# Nanobody designs against a putative quinol monooxygenase from Acuticoccus

The starting design is a 124-residue nanobody that sits against a largely helical patch of its target, a putative quinol monooxygenase from Acuticoccus (possibly a single domain of it). All structures and binding outcomes here are computed, and none has been measured.

Target sequence: MPKVAILPIFELRPGCRPDFVARVKRQRDDTLREEPGCLRFDVLEPDIASDRVVLYEVYETQDDLDRHRETAHYASFREDTDPLVQSVDRSVFTVLD

Starting nanobody: EVQLVESGGGLVRAGGSLRLSCAASLRISSDSIRHVGWFRQDPGKEREFVAAINWRRGTTSYPDSVKGRFTISKDNARNAVYLQMNNLKPEDTAVYYCAVALKRNGGYPTFDYWGQGTQVTVSS

Predicted complex (target, then binder):
């Protein structure tokens, strides 16, 4: 089965970037520690000054991504950060070998 | 239909304080609320996030521009939400709106209901 990637692009509310970055780094650490199916989780910042943060996540299977979104640590991350987020643009990708 | 009404705005000198209140015309069930927030808007600009409180957990969020000066709180007995604004600055002058985000399945939530706004004016 092919690996699955997501590339969420967060548009953050003004002045919320430092708190969002701190919290999403903990989410990264929790995900990598608790989910063997999470193969990669990077927190990226754009080259230009902006209120954007990008994540690059790779999962072994689609089922692993689905389970990720059902975890308690993911729910906690969402509750802490949803007010900080203006919008999210995301798509699911299949990793080509 | 839920209607939200803000009160407590007015004219205040820089360094002063105001307390805004938010009330619903219909009772909002605590089971349906995810967040309550405060926003502000200058004429011709988009609304700026000011504060939010997670209804279940009571955790609060603020942007850097108001952190340490503003406090969002709720009073379960009165079913009310407040924004305490201290050490006000001329740049805090805006129309202030309360907003309610309801629980949703999937996706990122938006704030679903908005008040009509209350004017806060901070003179130097």
């Amino acid at each position: 089965m092919p690996k699955v990637a997501i590339l969420p692009i967060f548009e953050l509310r003004p002045g919320c970037r430092p708190d969002f970055v701190a919290r999403v780094k903990r989410q990264r650490d929790d995900t990598l520690r608790e989910e063997p199916g999470c193969l990669r989780f990077d927190v990226l910042e754009p080259d230009i000054a902006s209120d954007r943060v990008v994540l690059y996540e790779v999962y072994e299977t689609q089922d692993d991504l689905d389970r990720h979104r059902e975890t308690a640590h993911y729910a906690s991350f969402r509750e802490d950060t949803d007010p900080l987020v203006q919008s999210v643009d995301r798509s699911v990708f299949t990793v080509l070998d | 239909e839920v209607q939200l009404v803000e009160s407590g705005g007015g004219l205040v000198r820089a360094g002063g304080s105001l307390r805004l209140s938010c009330a619903a015309s219909l009772r909002i069930s605590s089971d349906s609320i995810r967040h309550v927030g405060w926003f502000r808007q200058d004429p011709g600009k988009e609304r700026e996030f000011v504060a939010a409180i997670n209804w279940r957990r009571g955790t609060t969020s603020y942007p850097d521009s108001v952190k340490g000066r503003f406090t969002i709180s709720k009073d379960n007995a009165r079913n009310a939400v407040y924004l305490q604004m201290n050490n006000l600055k001329p740049e805090d002058t805006a129309v202030y709106y309360c907003a309610v985000a309801l629980k949703r399945n999937g996706g990122y939530p938006t704030f679903d209901y908005w008040g009509q706004g209350t004017q806060v004016t901070v003179s130097s």

Residues are numbered sequentially along each chain, not by an antibody scheme.

The binder's CDR1 and CDR2 meet an acidic helical stretch, where R34 pairs with target D82, R56 with target E79, and R57 with target E79 and D80. Binder H35, F49 and A52 rest against target P83. In CDR3, Y108 reaches target F10, R78, D82 and V88. The framework also takes part, with F39, F49, P63, D64 and K67 engaging the target between R13 and D19.

Each design is built on, and compared with, the incumbent, meaning the best design up to that point.

## Design 1: A101→M

Binder A101, in CDR3, has no stable contact with the target. Replacing it with methionine is predicted to boost binding greatly, and this design becomes the incumbent. M101 lies against target D82, while binder F49 loses its contact with target P83. The long, flexible, uncharged side chain probably fills space that alanine leaves empty.

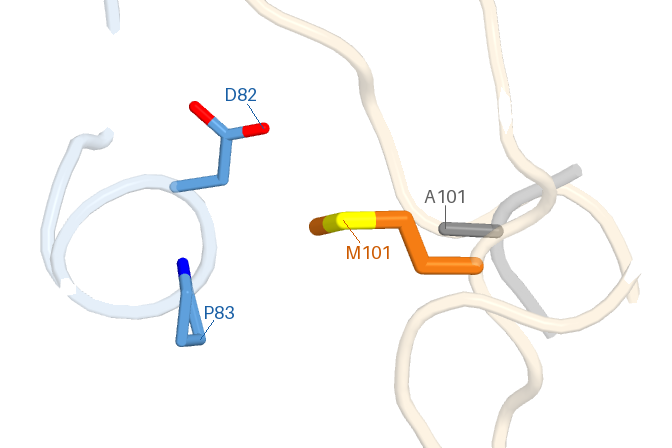
A101→M beside target D82 and P83, with the old side chain in gray, the new one in orange and target residues in blue. Here and below, any dashes link polar atoms that lie close in one sampled model; some don't hold up in repeat predictions, and the text doesn't count them.

## Design 2: H35→Y

In CDR1, binder H35 hydrogen-bonds to the backbone of target E79 and rests on target P83. With tyrosine here, the design is less likely to bind, by the model, and is set aside. Y35 keeps both interactions, but its neighbors change. Binder R34 gains contacts with target E79 and D82, while binder A52 leaves P83 and binder R56 and R57 lose their salt bridges to E79. The larger ring may disturb the seating of CDR2.

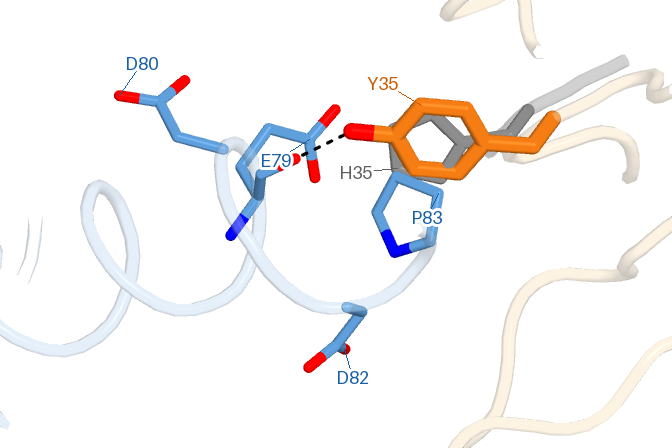
H35→Y with target E79, D80, D82 and P83.

## Design 3: N54→G

In the incumbent, CDR2 residue N54 touches target E79 and hydrogen-bonds to it. Glycine is expected to enhance affinity, so the substitution is carried forward. G54 has no lasting target contact, but binder H35 and R56 now settle against E79. Removing the side chain may give them room or relax the loop. Binder R34 also comes close to target R78, a like-charge pairing that the design tolerates.

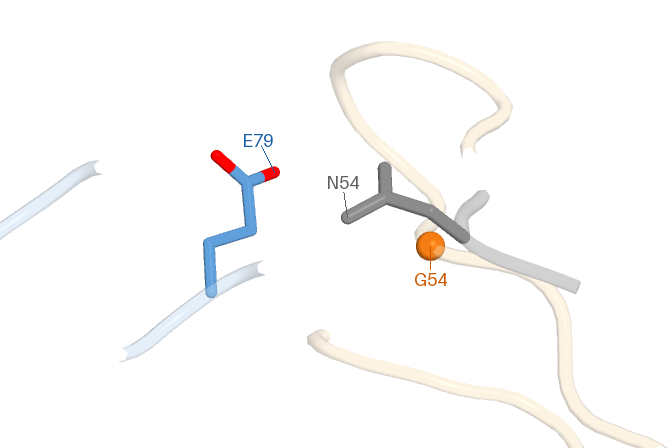
N54→G with target E79.

## Design 4: H35→Y

Tyrosine again replaces binder H35, which in the G54 background lies against target E79 and P83 and bonds to the E79 backbone. Predicted binding diminishes sharply, and histidine stays. Y35 reproduces those contacts, binder R34 gains one with target D82, and binder R56 loses one with E79. These small shifts hardly explain so large a drop, though results in both backgrounds suggest that the site suits the smaller ring.

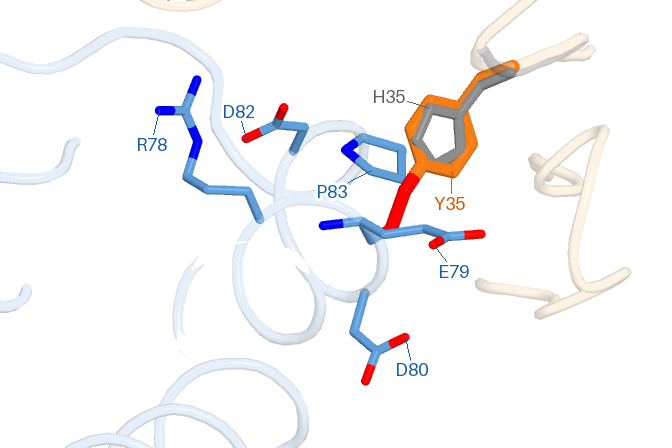
H35→Y with target R78, E79, D80, D82 and P83.

## Design 5: G107→S and Y108→E

Both substitutions fall in CDR3, where the G107 backbone hydrogen-bonds to target R78 and Y108 spreads across target F10, R78, D82, V88 and R90. Expected affinity is essentially unchanged, and the incumbent stands. S107 retains the backbone bond, E108 only grazes V88, and binder P109 picks up target V85. Either the tyrosine contributes less than its reach suggests, or the other changes make up for its loss.

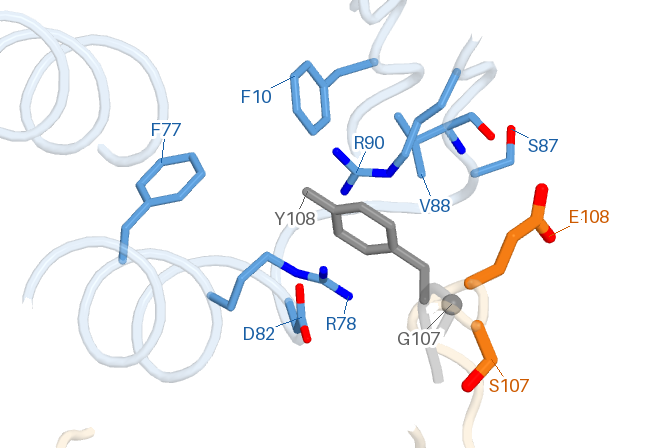
Y108→E and G107→S with target F10, F77, R78, D82, S87, V88 and R90.

## Design 6: S61→Y

Binder S61, in CDR2, only brushes target D80 and L84. Tyrosine is expected to reduce affinity and is not kept. Y61 bonds to the backbone of target E79 and presses against target D80, P83 and L84, but binder R56 and R57 no longer lie against E79. The bulky ring seems to win its contacts at the expense of the rest of the loop.

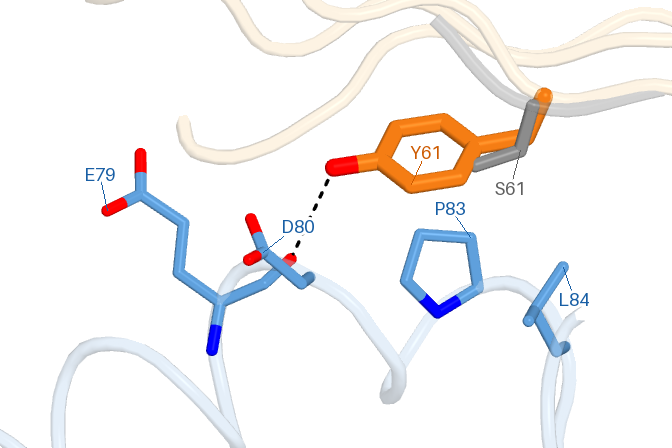
S61→Y with target E79, D80, P83 and L84.

## Design 7: R34→Y and R57→S

Binder R34, in CDR1, forms a salt bridge with target D82 but sits near the positive target R78. Binder R57, in CDR2, lies against target E79 and forms salt bridges with it and target D80. Together the substitutions are predicted to boost binding, and both enter the incumbent.

Y34 rests on E79 and D82 and hydrogen-bonds to D82 and the R78 backbone. S57 touches E79 and hydrogen-bonds to it. Binder F111 gains contact with target R13, while binder R56 lets go of E79. Relieving charge repulsion while keeping polar bonds may account for the gain, but neither substitution can be credited alone.

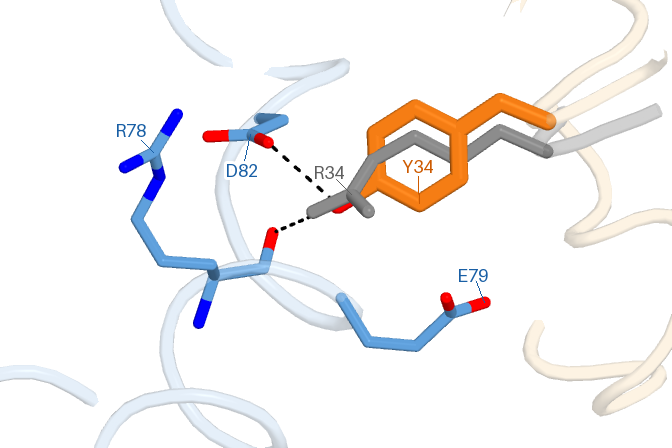
R34→Y with target R78, E79 and D82.

## Design 8: S61→N

Binder S61 now skims target D80, P83 and L84. With asparagine, the design is about as likely to bind, by the model, so serine remains. N61 hydrogen-bonds to the D80 backbone and leans on L84. A modest polar side chain evidently fits, although its new bond may only repay the cost of shedding water.

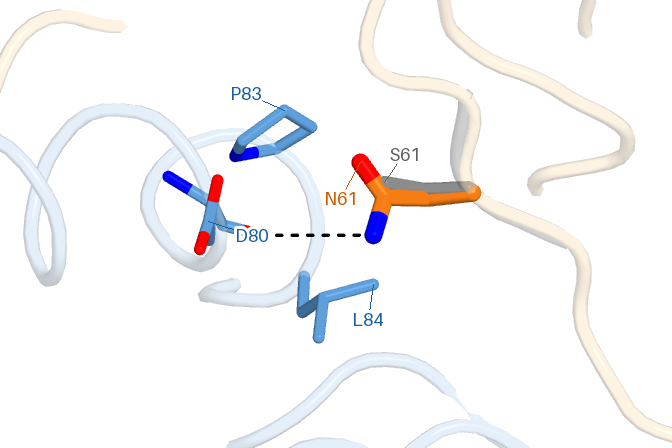
S61→N with target D80, P83 and L84.

## Design 9: S57→T

Binder S57 touches target E79 and hydrogen-bonds to it. Threonine leaves predicted binding about level, and the incumbent is retained. T57 makes the same interactions, which suggests that the shared hydroxyl does the work and the extra methyl group matters little.

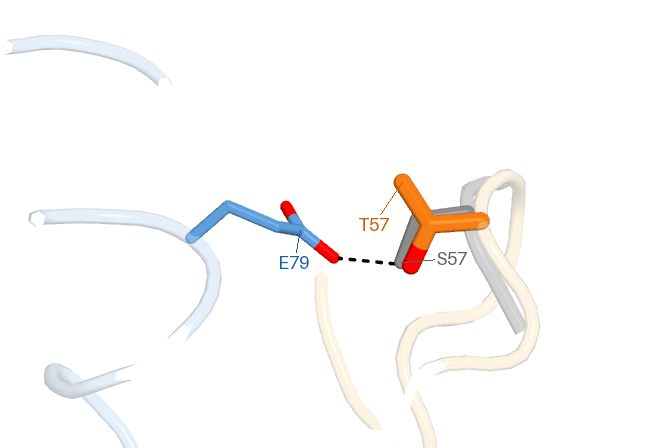
S57→T with target E79.

## Design 10: S61→V and M101→R

Binder S61 lies at the fringe of target D80, P83 and L84, and binder M101 rests against target D82. This pair is expected to reduce affinity substantially, and neither substitution is adopted.

V61 contacts P83 and L84, and R101 lies against D82 without forming a salt bridge. Binder Y34 loses its packing against D82 and its bond to the backbone of target R78. Binder F49 regains P83, and binder S57 trades packing on target E79 for a backbone hydrogen bond. A poorly paired arginine may unsettle Y34, but valine could also be responsible.

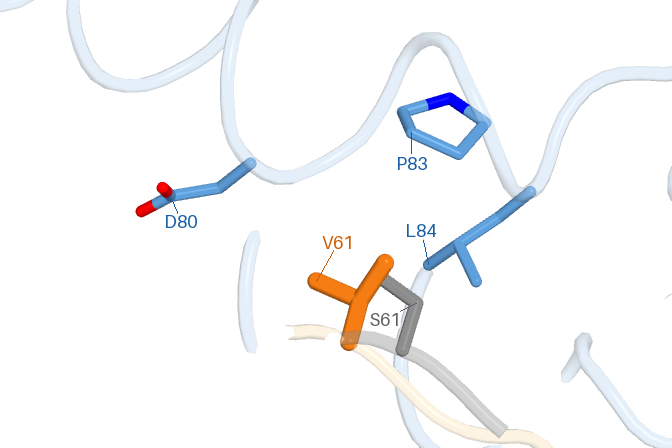
S61→V with target D80, P83 and L84.

## Design 11: A52→L and P109→Y

Binder A52, in CDR2, sits against target P83, while binder P109, in CDR3, lightly touches target R78 and D82. The resulting design is far less likely to bind, by the model, and is dropped. Its position on the target is too uncertain to assign new contacts. Leucine may crowd P83, or replacing proline may reshape CDR3, and the two effects cannot be separated.

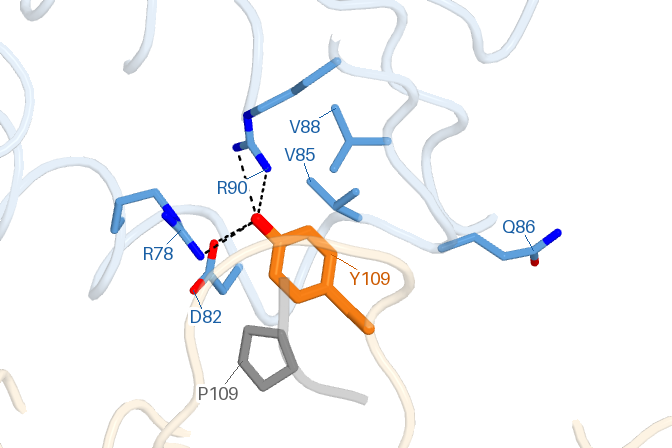
P109→Y with target R78, D82, V85, Q86, V88 and R90.

## Design 12: Y108→M and F111→L

In CDR3, Y108 covers target F10, R78, D82, V88 and R90, and F111 lies against target R13 and P83. Exchanging both rings for aliphatic side chains is predicted to diminish binding, so the incumbent holds. M108 contacts target S87 instead, and L111 keeps only a faint touch on R13. Because design 5 tolerates losing Y108, F111→L is the likelier cause, though it is not tested alone.

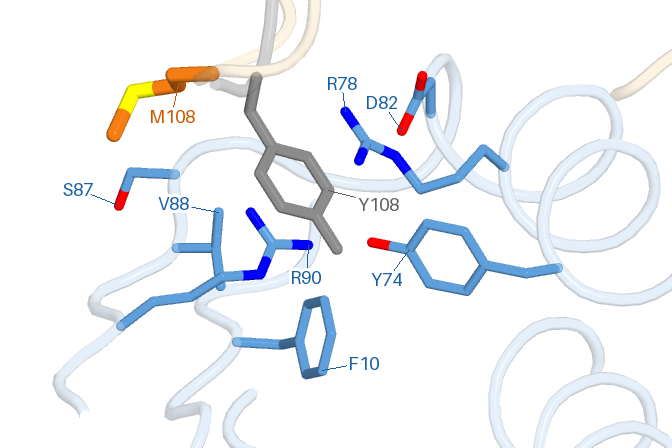
Y108→M with target F10, Y74, R78, D82, S87, V88 and R90.

## Design 13: S61→A

This substitution removes the hydroxyl from binder S61, which makes glancing contact with target D80, P83 and L84. Little change in affinity is expected, and serine is kept. A61 just reaches L84. The hydroxyl appears dispensable at a position that accepts small residues.

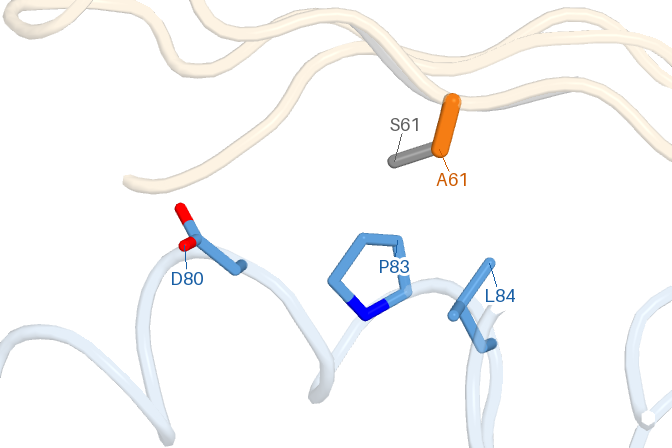
S61→A with target D80, P83 and L84.

## Design 14: Y108→N

Asparagine alone replaces binder Y108, the ring that spans target F10, R78, D82, V88 and R90. The model rates binding as about equally likely, and the incumbent carries on. N108 touches target S87 and hydrogen-bonds to the V88 backbone, while binder P109 gains target V85. Binder G107 loses its bond to R78, and binder F111 leaves target P83. This part of CDR3 seems able to exchange one set of contacts for another without needing an aromatic residue at 108.

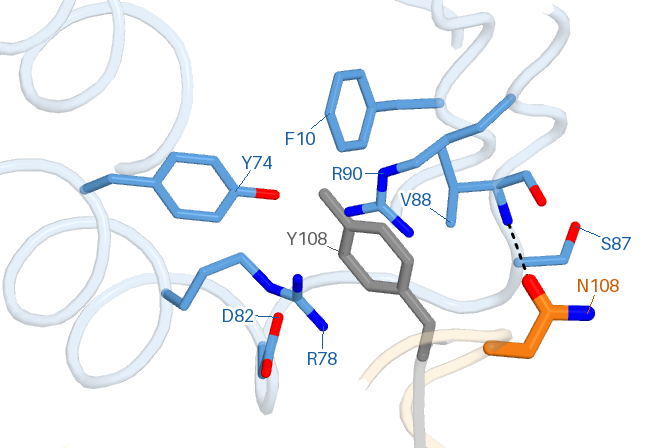
Y108→N with target F10, Y74, R78, D82, S87, V88 and R90.

## Design 15: Y34→A and T59→L

Binder Y34 rests on target E79 and D82 and bonds to D82 and the backbone of target R78. Binder T59, in CDR2, scarcely meets target D80. Predicted binding diminishes with this pair, which is not carried forward. A34 only brushes E79, and L59 lies against D80. Binder P109 gains target V85, and binder Y108 loses target F10. The missing tyrosine interactions are a plausible cause, although leucine beside an acidic residue may contribute.

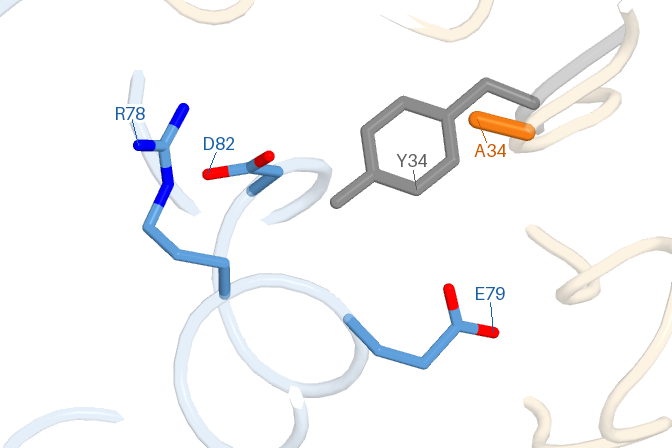
Y34→A with target R78, E79 and D82.

## Design 16: Y34→L

Here the only substitution is at binder Y34, with its packing against target E79 and D82 and its hydrogen bonds to target R78 and D82. Leucine is expected to reduce affinity, so tyrosine stays. L34 makes no persistent contact with the target. This isolated change suggests that hydrophobic bulk cannot replace the reach, flat ring and hydroxyl of tyrosine.

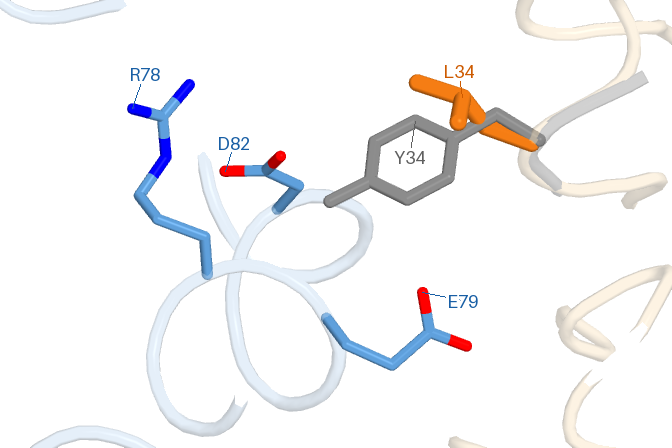
Y34→L with target R78, E79 and D82.

## Design 17: Y34→N and T59→P

Binder Y34 engages target R78, E79 and D82, whereas binder T59 has just a marginal contact with target D80. By the model, the double substitution is less likely to bind, and it is discarded. N34 skims E79 and D82 without the tyrosine's hydrogen bonds, and P59 rests against E79. Asparagine is polar but probably too short, and proline may also constrain CDR2.

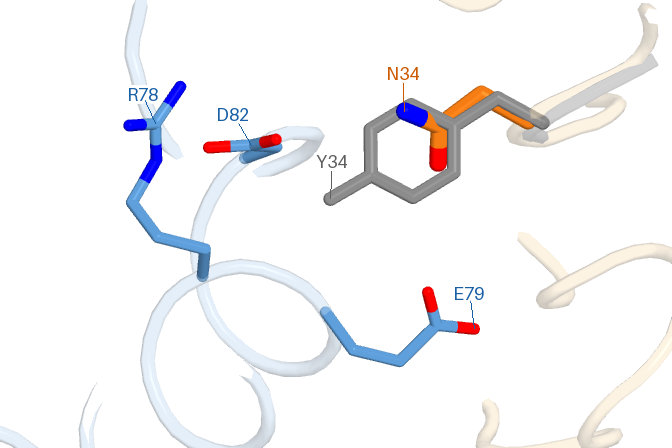
Y34→N with target R78, E79 and D82.

## Design 18: T59→S

Serine replaces binder T59, which lies at the very edge of target D80. Predicted binding holds roughly steady, leaving the incumbent in place. S59 forms a hydrogen bond with D80, but a bond at the margin of an interface competes with water and may add little.

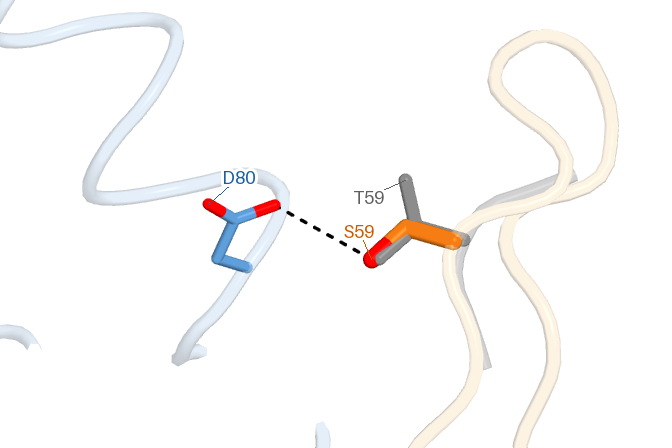
T59→S with target D80.

## The best design

Design 7 is the best overall, carrying R34→Y, N54→G, R57→S and A101→M. It is far more likely to bind than the starting nanobody, by the model, and its interface is predicted with confidence.

Final nanobody: EVQLVESGGGLVRAGGSLRLSCAASLRISSDSIYHVGWFRQDPGKEREFVAAIGWRSGTTSYPDSVKGRFTISKDNARNAVYLQMNNLKPEDTAVYYCAVMLKRNGGYPTFDYWGQGTQVTVSS

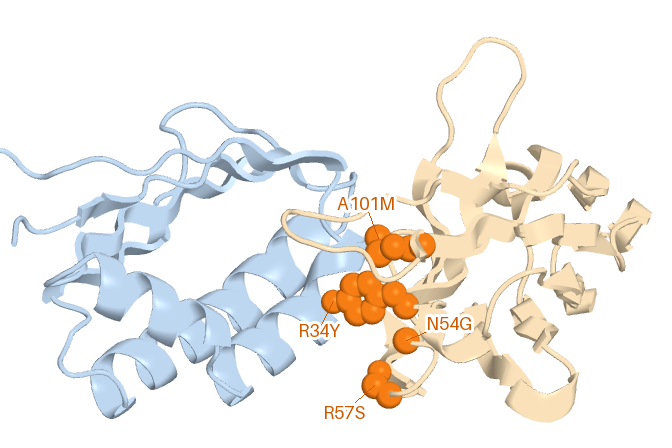
The whole final complex, with the target in pale blue, the binder in pale orange and side chains that differ from the start as orange spheres.

## What this target wants from a binder

The predictions favor a close, mostly uncharged fit around target R78, E79, D82 and P83, despite the acidity of that stretch. The best-supported binder residues are methionine at 101 against D82, tyrosine at 34 for combined packing and hydrogen bonding, histidine at 35 against E79 and P83, and glycine at 54. At 57, serine and threonine serve equally as partners for E79.

Binder A52 and F111 are worth keeping, although the evidence for each comes from a paired substitution. Framework residues F39, F49, P63, D64 and K67 contact target R13, G15, C16 and D19 in both the starting and final designs, but their importance is untested.

The model allows more freedom elsewhere in the binder. Position 59 accepts threonine or serine, 61 accepts serine, alanine or asparagine, and 108 accepts asparagine despite the broad footprint of tyrosine.

The predictions argue against tyrosine at 35 or 61 and against shorter replacements for Y34. They also disfavor the combinations V61 with R101, L52 with Y109, and M108 with L111. An added contact is a poor guide by itself here, and the side chains the model favors are those that fit alongside their neighbors on the E79 to P83 stretch of the target.